Client: What surface does this antibody Fv cover on its target, an archaeal CoA-binding domain-containing protein?

Target: MSPREILKKYDVIAFVGASKSPEKEAYTVPAYMKEHGYTIIPVNPTADQILGEKAYKSLTDLPPELAKKVDIVDVFRPSEELPQVAGQVIEMRKKYGRPYAFWAQLGLENEEAKRMLSENKIPYVMNACLRVVHKLL

Starting design: VH: EVQLVQSGAEVKKPGSSVKVSCKASGGSFSRDAISWVRQAPGQGLEWMGGINPVFGTANYAQKFQGRVTITADESTSTAYMELSSLRSEDTAVYYCARQLRGETYDIIWGQGTLVTVSS VL: NFMLTQPHSVSESPGKTVTISCTRSSGNIEENAFYWYQQRPGSAPTTVIYRNSFRASGVPDRFSGSIDSSSNSASLTISGLKTEDEADYYCQSFDADLNIVVFGGGTKLTVL

Predicted complex (target, then binder):
Amino acid sequence: MSPREILKKYDVIAFVGASKSPEKEAYTVPAYMKEHGYTIIPVNPTADQILGEKAYKSLTDLPPELAKKVDIVDVFRPSEELPQVAGQVIEMRKKYGRPYAFWAQLGLENEEAKRMLSENKIPYVMNACLRVVHKLL
Amino acid sequence: EVQLVQSGAEVKKPGSSVKVSCKASGGSFSRDAISWVRQAPGQGLEWMGGINPVFGTANYAQKFQGRVTITADESTSTAYMELSSLRSEDTAVYYCARQLRGETYDIIWGQGTLVTVSS
Amino acid sequence: NFMLTQPHSVSESPGKTVTISCTRSSGNIEENAFYWYQQRPGSAPTTVIYRNSFRASGVPDRFSGSIDSSSNSASLTISGLKTEDEADYYCQSFDADLNIVVFGGGTKLTVL
Repeated sequence: MSPREILKKYDVIAFVGASKSPEKEAYTVPAYMKEHGYTIIPVNPTADQILGEKAYKSLTDLPPELAKKVDIVDVFRPSEELPQVAGQVIEMRKKYGRPYAFWAQLGLENEEAKRMLSENKIPYVMNACLRVVHKLL
Repeated sequence: EVQLVQSGAEVKKPGSSVKVSCKASGGSFSRDAISWVRQAPGQGLEWMGGINPVFGTANYAQKFQGRVTITADESTSTAYMELSSLRSEDTAVYYCARQLRGETYDIIWGQGTLVTVSS
Repeated sequence: NFMLTQPHSVSESPGKTVTISCTRSSGNIEENAFYWYQQRPGSAPTTVIYRNSFRASGVPDRFSGSIDSSSNSASLTISGLKTEDEADYYCQSFDADLNIVVFGGGTKLTVL
């Protein structure tokens, strides 16, 4: 599936590395997606709330009833951390049959994470901005 | 085709409560957000609150916080808005609106429910 | 939080073009998703434009929506005006920070 097809088909996004700081892209991209009809789930280890939504400390802290509804895991974390997040996504996929896609933001990619996701047949996009792709819909 | 059908008009006394229903057909009720919007006679549209079924919780406009309860029953594809402690100023047409997901993200409106509050 | 401001009324002759503005009081309009609703007298609102510029199903292509960052505003443009276009028009956006929906005050379009 292409990046545009992913954004057309799916509408629940967990944002790993979401920020409460309005000047950061890890805030403004989730804000943009929320305003355009997407359901956002912020994941941030220290924040209680981001963009009016409850923030969770990690993907593994999502309650099962929410975790089973996540379509996309979007990542605003350094490239060297992508394999760890990919591992969590693989475990969620095994447990819940979701998410359907992994997305690393602009400037972020990792060859080990690509291998892990491909071996587990999880579609991925890396080094691309959700907002930029959405504006091209 | 997607439709929203609301419950019929009601006449209420001040201090009572009203519960308006909004039944959805077509689409995926379990993921679509439902908003409630009212319109007093001769006035504009006023958002009261909404519910996102993914979270199962509602958000309310500050003006209505504490008086309004919005719920959804997935098994019947029906959303509800209950407004308590009614006043004459609550006389309005109450609309539900559904944000469709998928390719369109269109907004579908119910036909409206007139609630008249008079003593 | 922000407000959406619309002109109270606009009028124009059949066959002409009218533009209805919706100005956001603060923030960056480029990040907004604007909706436009038409409400004929005695009827429920219907969606005309969703997400700034997309026409809802069944809406004629003479209706168009746009945003303008320099004036922090959204616009609904109706070309080839018909008498059936006479209605109230509302813009709407979403305040993601407060998790609330914001409506404009509405614009009465008269087709003379």

Consultant: It covers a patch of helices, strands and loops, rich in charged side chains. A computer model judges predicted interfaces, so both the structures and the binding changes are calculated, not measured. Numbering is sequential along each chain, and residues without a heavy-chain or light-chain label belong to the target.

Client: What about heavy-chain valine 54 to isoleucine with arginine 101 to proline? The valine touches Val12, Thr39 and Lys69; the arginine salt-bridges Asp11.

Consultant: Computed binding drops sharply, and no reliable pose emerges. Losing the bridge or stiffening the loop may matter, but neither substitution is isolated.

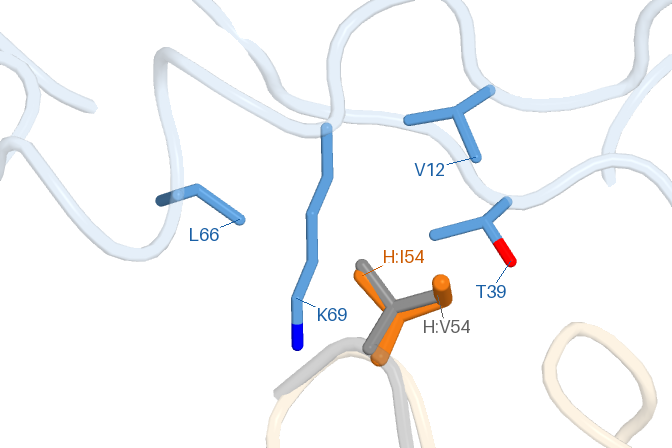
Heavy-chain valine 54 (gray) to isoleucine (orange), with target Val12, Thr39, Leu66 and Lys69 (blue). Only one of the repeated predictions is pictured each time, with dashes for its possible hydrogen bonds; the text follows the consensus of the predictions, so the two can differ.

Client: And heavy-chain arginine 31 to tryptophan? The arginine pairs with Asp11 and Asp71 and hydrogen-bonds to Lys69's backbone.

Consultant: A large predicted loss. The pose is uncertain, but a neutral ring presumably cannot replace those salt bridges.

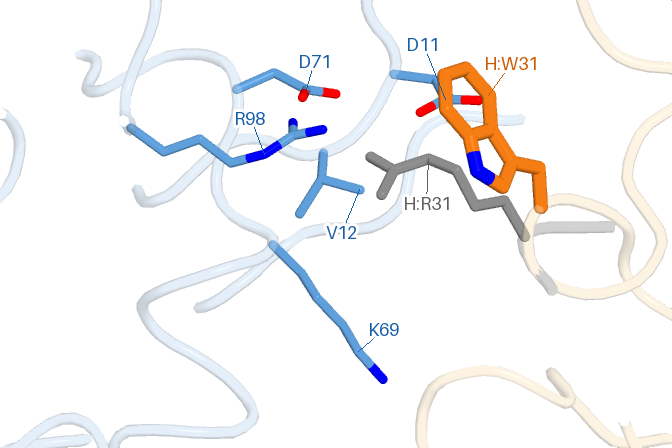
Heavy-chain arginine 31 to tryptophan, overlaid on the earlier pose near target Asp11, Lys69 and Asp71.

Client: Light-chain alanine 33 to tyrosine? The alanine rests against His36.

Consultant: That is expected to hurt badly. There is no dependable pose to inspect, though the ring may be too bulky.

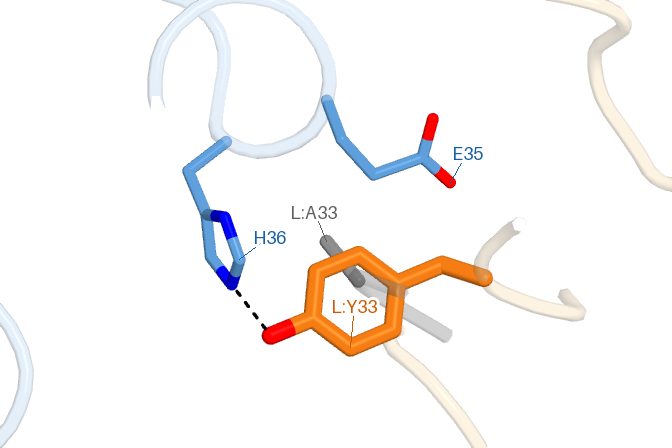
Light-chain alanine 33 to tyrosine, beside target Glu35 and His36.

Client: Heavy-chain tyrosine 105 to arginine? The tyrosine lies against Gly37.

Consultant: Computed binding goes up, making this candidate the running best. Arginine hydrogen-bonds to Tyr38 and the backbones of Leu7 and Tyr10, and takes over the Asp11 salt bridge from heavy-chain Arg101. Its long, positive side chain probably suits this cluster of oxygens. New backbone bonds also link heavy-chain Pro53, Gly102 and Glu103 to the target.

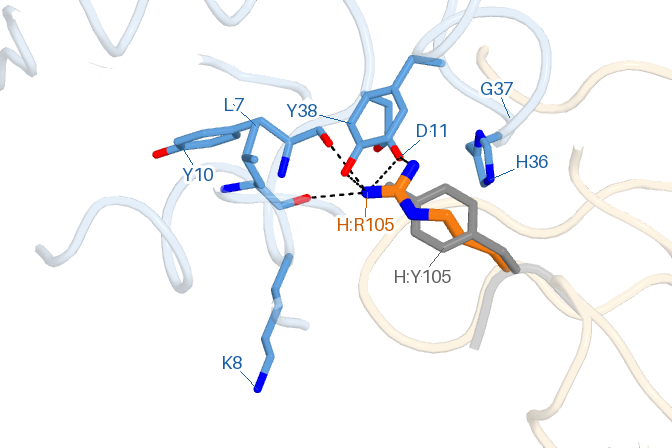
Heavy-chain tyrosine 105 to arginine, among target Leu7, Tyr10, Asp11 and Tyr38.

Client: Heavy-chain asparagine 52 to serine with light-chain alanine 33 to threonine? The asparagine hydrogen-bonds to Thr39, and the alanine touches His36.

Consultant: This ranks far worse than the running best. Threonine adds a hydrogen bond to His36, but serine makes no lasting contact, and heavy-chain Val54 slips from Val12 and Lys69. Serine may be too short, or threonine too crowded.

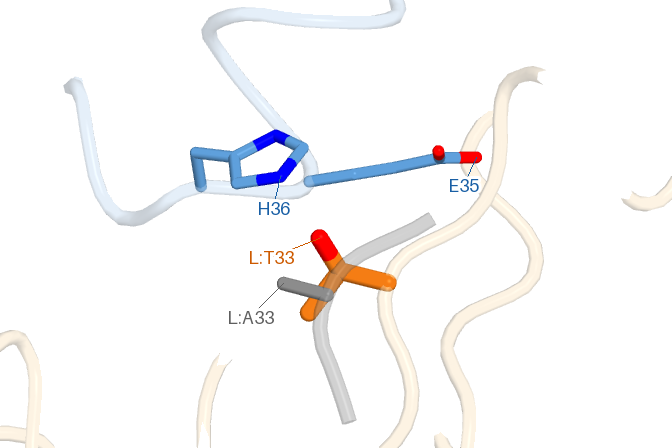
Light-chain alanine 33 to threonine, beside target Glu35 and His36.

Client: Heavy-chain arginine 31 to leucine? Here the arginine pairs with Asp71, close to the like-charged Arg98.

Consultant: Computed binding goes down steeply. Leucine only grazes Val12, and a new bridge from heavy-chain Glu74 to Lys69 does not compensate. The Asp71 pairing seems to outweigh any repulsion from Arg98.

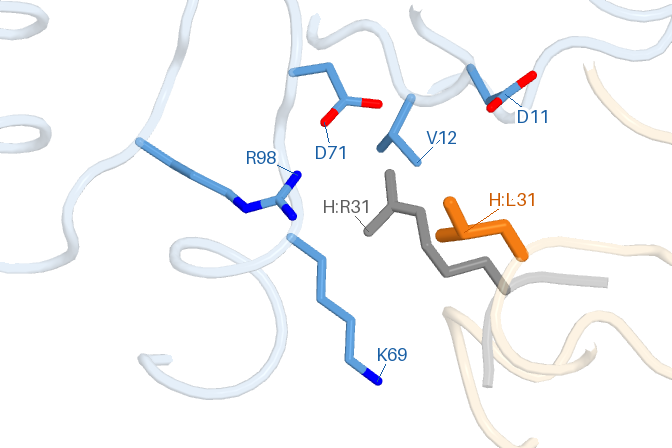
Heavy-chain arginine 31 to leucine, near target Val12, Asp71 and Arg98.

Client: Heavy-chain proline 53 to leucine? This CDR-H2 proline bonds to Lys69 through its own backbone.

Consultant: A predicted gain, so leucine joins the running best. The backbone bond persists, and heavy-chain Arg105 settles against Gly37, but the contacts do not clearly explain the improvement.

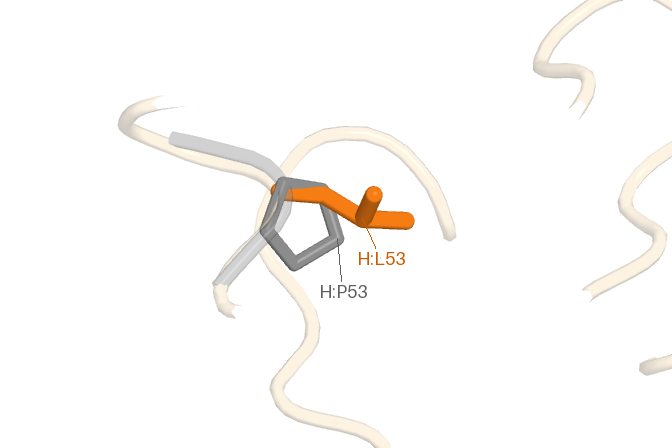
Heavy-chain proline 53 to leucine, with no target residue near enough to draw.

Client: Heavy-chain phenylalanine 55 to leucine with light-chain asparagine 32 to serine? The ring covers Thr39, Ile41, Glu53 and Leu66; the asparagine hydrogen-bonds to Glu35.

Consultant: The pair is expected to help, and both carry forward. Leucine keeps only Thr39, while serine skims Glu35 and His36. These thinner contacts do not explain the gain, and neither substitution can take sole credit.

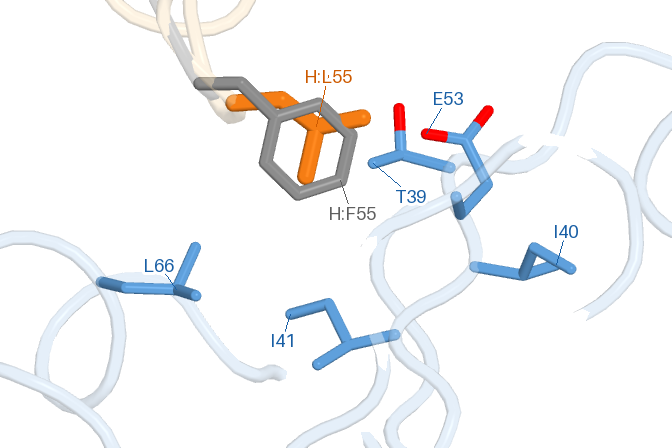
Heavy-chain phenylalanine 55 to leucine, near target Thr39, Ile41, Glu53 and Leu66.

Client: Heavy-chain glutamate 103 to arginine with light-chain phenylalanine 54 to serine? The glutamate meets Lys8 backbone to backbone, and the ring leans on Leu137.

Consultant: Computed binding is about level, so the running best stands. Arginine keeps the backbone bond and bridges to Glu5, but serine leaves Leu137 and light-chain Arg51 releases His134. These changes may cancel.

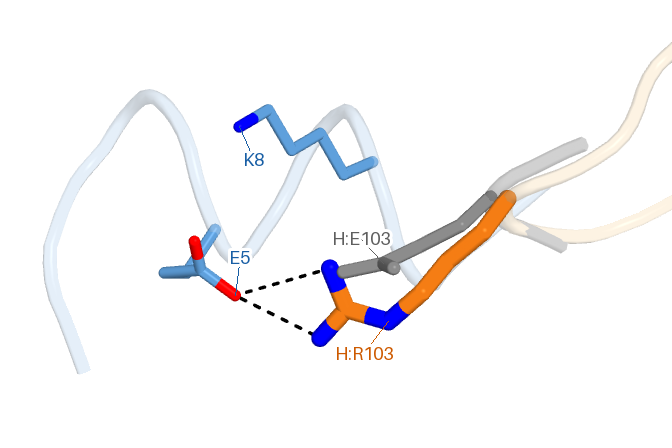
Heavy-chain glutamate 103 to arginine, near target Glu5 and Lys8.

Client: Light-chain aspartate 97 to serine? The aspartate hydrogen-bonds to Tyr27.

Consultant: It ranks about the same and is not kept. Serine merely brushes Tyr27, Leu51 and Gly52, suggesting that the bond contributes little.

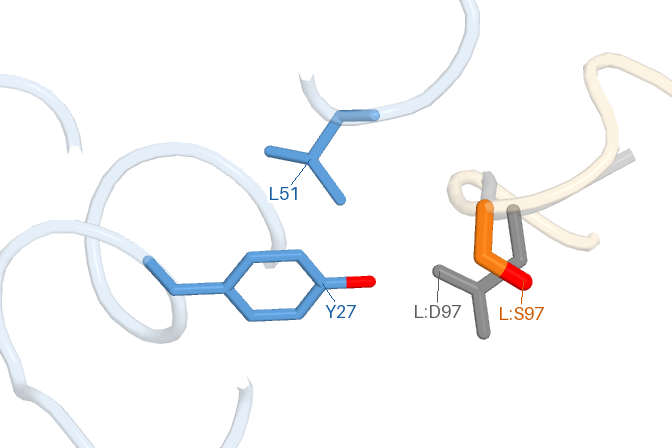
Light-chain aspartate 97 to serine, near target Tyr27 and Leu51.

Client: Heavy-chain glycine 102 to serine with light-chain asparagine 99 to glutamate? The glycine's backbone bonds to Asp11; the asparagine bonds to Lys34 and to Gly52's backbone.

Consultant: The predicted loss is large. Serine loses Asp11, and neighbouring heavy-chain Glu103 loses its Lys8 backbone bond. Glutamate bridges to Lys34 but approaches the negative Glu53. The loop may need glycine's flexibility, or charge repulsion may be responsible.

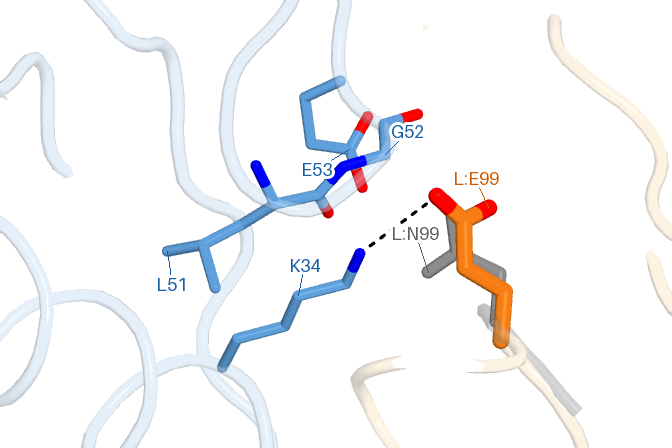
Light-chain asparagine 99 to glutamate, near target Lys34, Gly52 and Glu53.

Client: Heavy-chain arginine 31 to glutamine with light-chain alanine 96 to asparagine? The arginine holds Asp71 and the backbone of Lys69; the alanine sits against Lys34 and Glu35.

Consultant: This candidate ranks much worse. Asparagine adds hydrogen bonds to Glu35 and to Ala31's backbone, but glutamine hardly reaches the arginine's partners, and heavy-chain Arg101 lets go of Gly37 and Thr39. The missing Asp71 bridge is a likely cause, consistent with the tryptophan and leucine results.

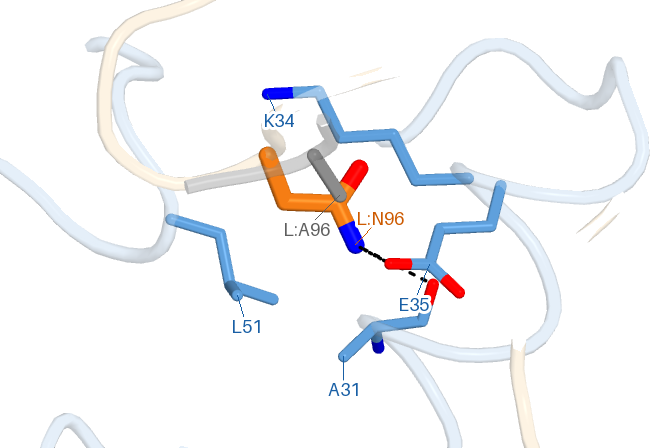
Light-chain alanine 96 to asparagine, near target Ala31, Lys34 and Glu35.

Client: Light-chain glutamate 31 to tyrosine? The glutamate touches Tyr32 and salt-bridges Lys135.

Consultant: Predicted binding scarcely moves, so glutamate stays. Tyrosine lies along Tyr32, Arg131 and Lys135, perhaps trading the bridge for packing of similar worth.

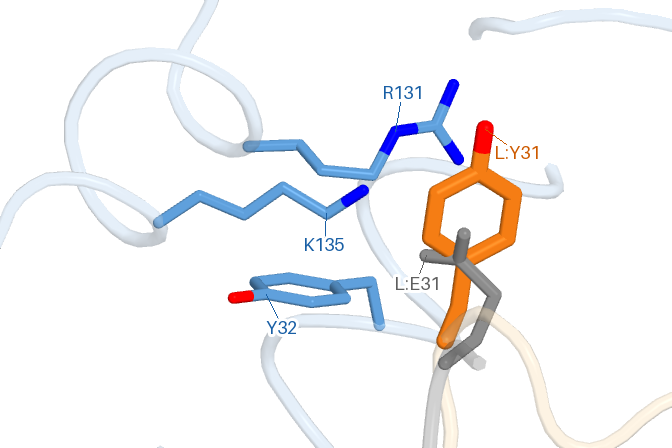
Light-chain glutamate 31 to tyrosine, near target Tyr32, Arg131 and Lys135.

Client: Heavy-chain leucine 55 to threonine with light-chain asparagine 99 to aspartate? The leucine contacts Thr39; the asparagine bonds to Lys34 and Gly52.

Consultant: It roughly ties with the running best, which remains. Threonine makes only glancing contact, while aspartate bridges to Lys34 near the like-charged Glu53. Attraction and repulsion may balance, and hydrogen bonds elsewhere are both gained and lost.

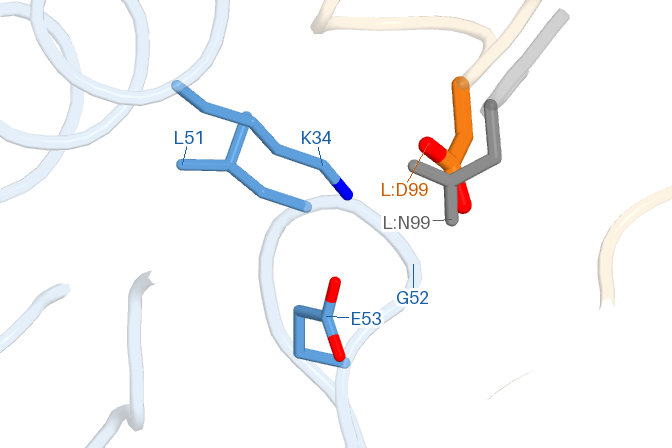
Light-chain asparagine 99 to aspartate, near target Lys34, Gly52 and Glu53.

Client: And light-chain asparagine 99 to serine, starting from those same Lys34 and Gly52 bonds?

Consultant: Computed binding is essentially unchanged, and asparagine stays. Serine keeps only the Lys34 bond, so the one to Gly52 looks dispensable.

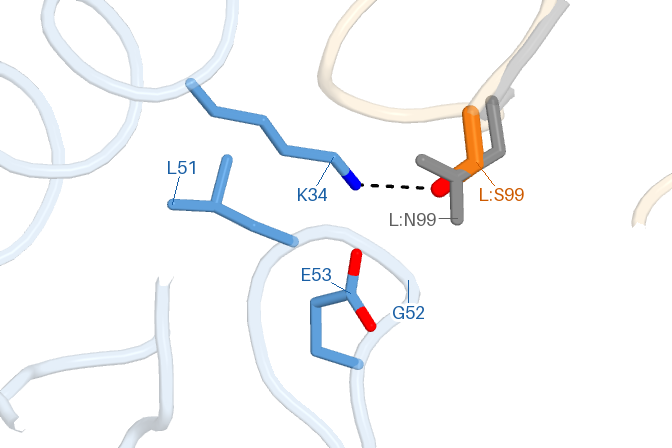
Light-chain asparagine 99 to serine, near target Lys34 and Gly52.

Client: Which design ranks best overall?

Consultant: The one combining heavy-chain tyrosine 105 to arginine, proline 53 to leucine and phenylalanine 55 to leucine with light-chain asparagine 32 to serine. It ranks far better than the start, and its interface is confidently predicted.

Final design: VH: EVQLVQSGAEVKKPGSSVKVSCKASGGSFSRDAISWVRQAPGQGLEWMGGINLVLGTANYAQKFQGRVTITADESTSTAYMELSSLRSEDTAVYYCARQLRGETRDIIWGQGTLVTVSS VL: NFMLTQPHSVSESPGKTVTISCTRSSGNIEESAFYWYQQRPGSAPTTVIYRNSFRASGVPDRFSGSIDSSSNSASLTISGLKTEDEADYYCQSFDADLNIVVFGGGTKLTVL

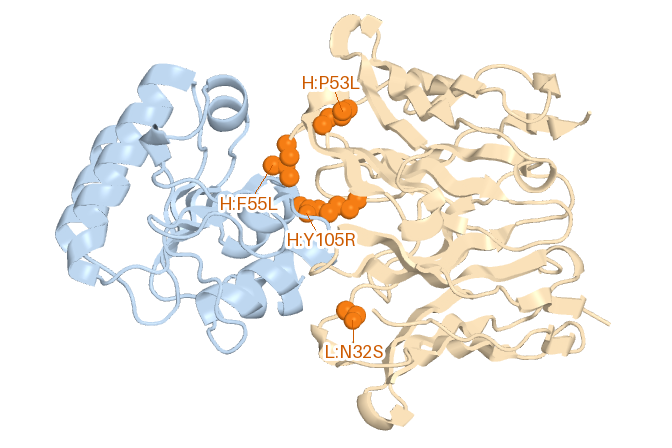
The whole final complex, with the target pale blue, the binder pale orange and side chains that differ from the start as orange spheres.

Client: So what does this target want from a binder?

Consultant: The predictions favor arginines facing its aspartates: heavy-chain Arg31 at Asp71, and heavy-chain Arg105 at Asp11 and the nearby backbone oxygens. They also favor heavy-chain Leu53, for unclear reasons.

Heavy-chain Asn52, Val54, Arg101 and Gly102 supply hydrogen bonds and packing around Asp11, Val12 and Thr39. They look worth keeping, although that evidence comes from paired substitutions. Heavy-chain position 55 appears not to need a ring.

The light chain covers Lys34 through His36, where small light-chain Ala33 is favored. Light-chain positions 31 and 97 tolerate some change, and light-chain position 99 accepts short polar partners for Lys34.

For predicted binding, avoid neutral replacements for heavy-chain Arg31 and bulk against His36, and be wary of disturbing the CDR-H3 backbone. An added salt bridge or hydrogen bond does not by itself promise a predicted gain.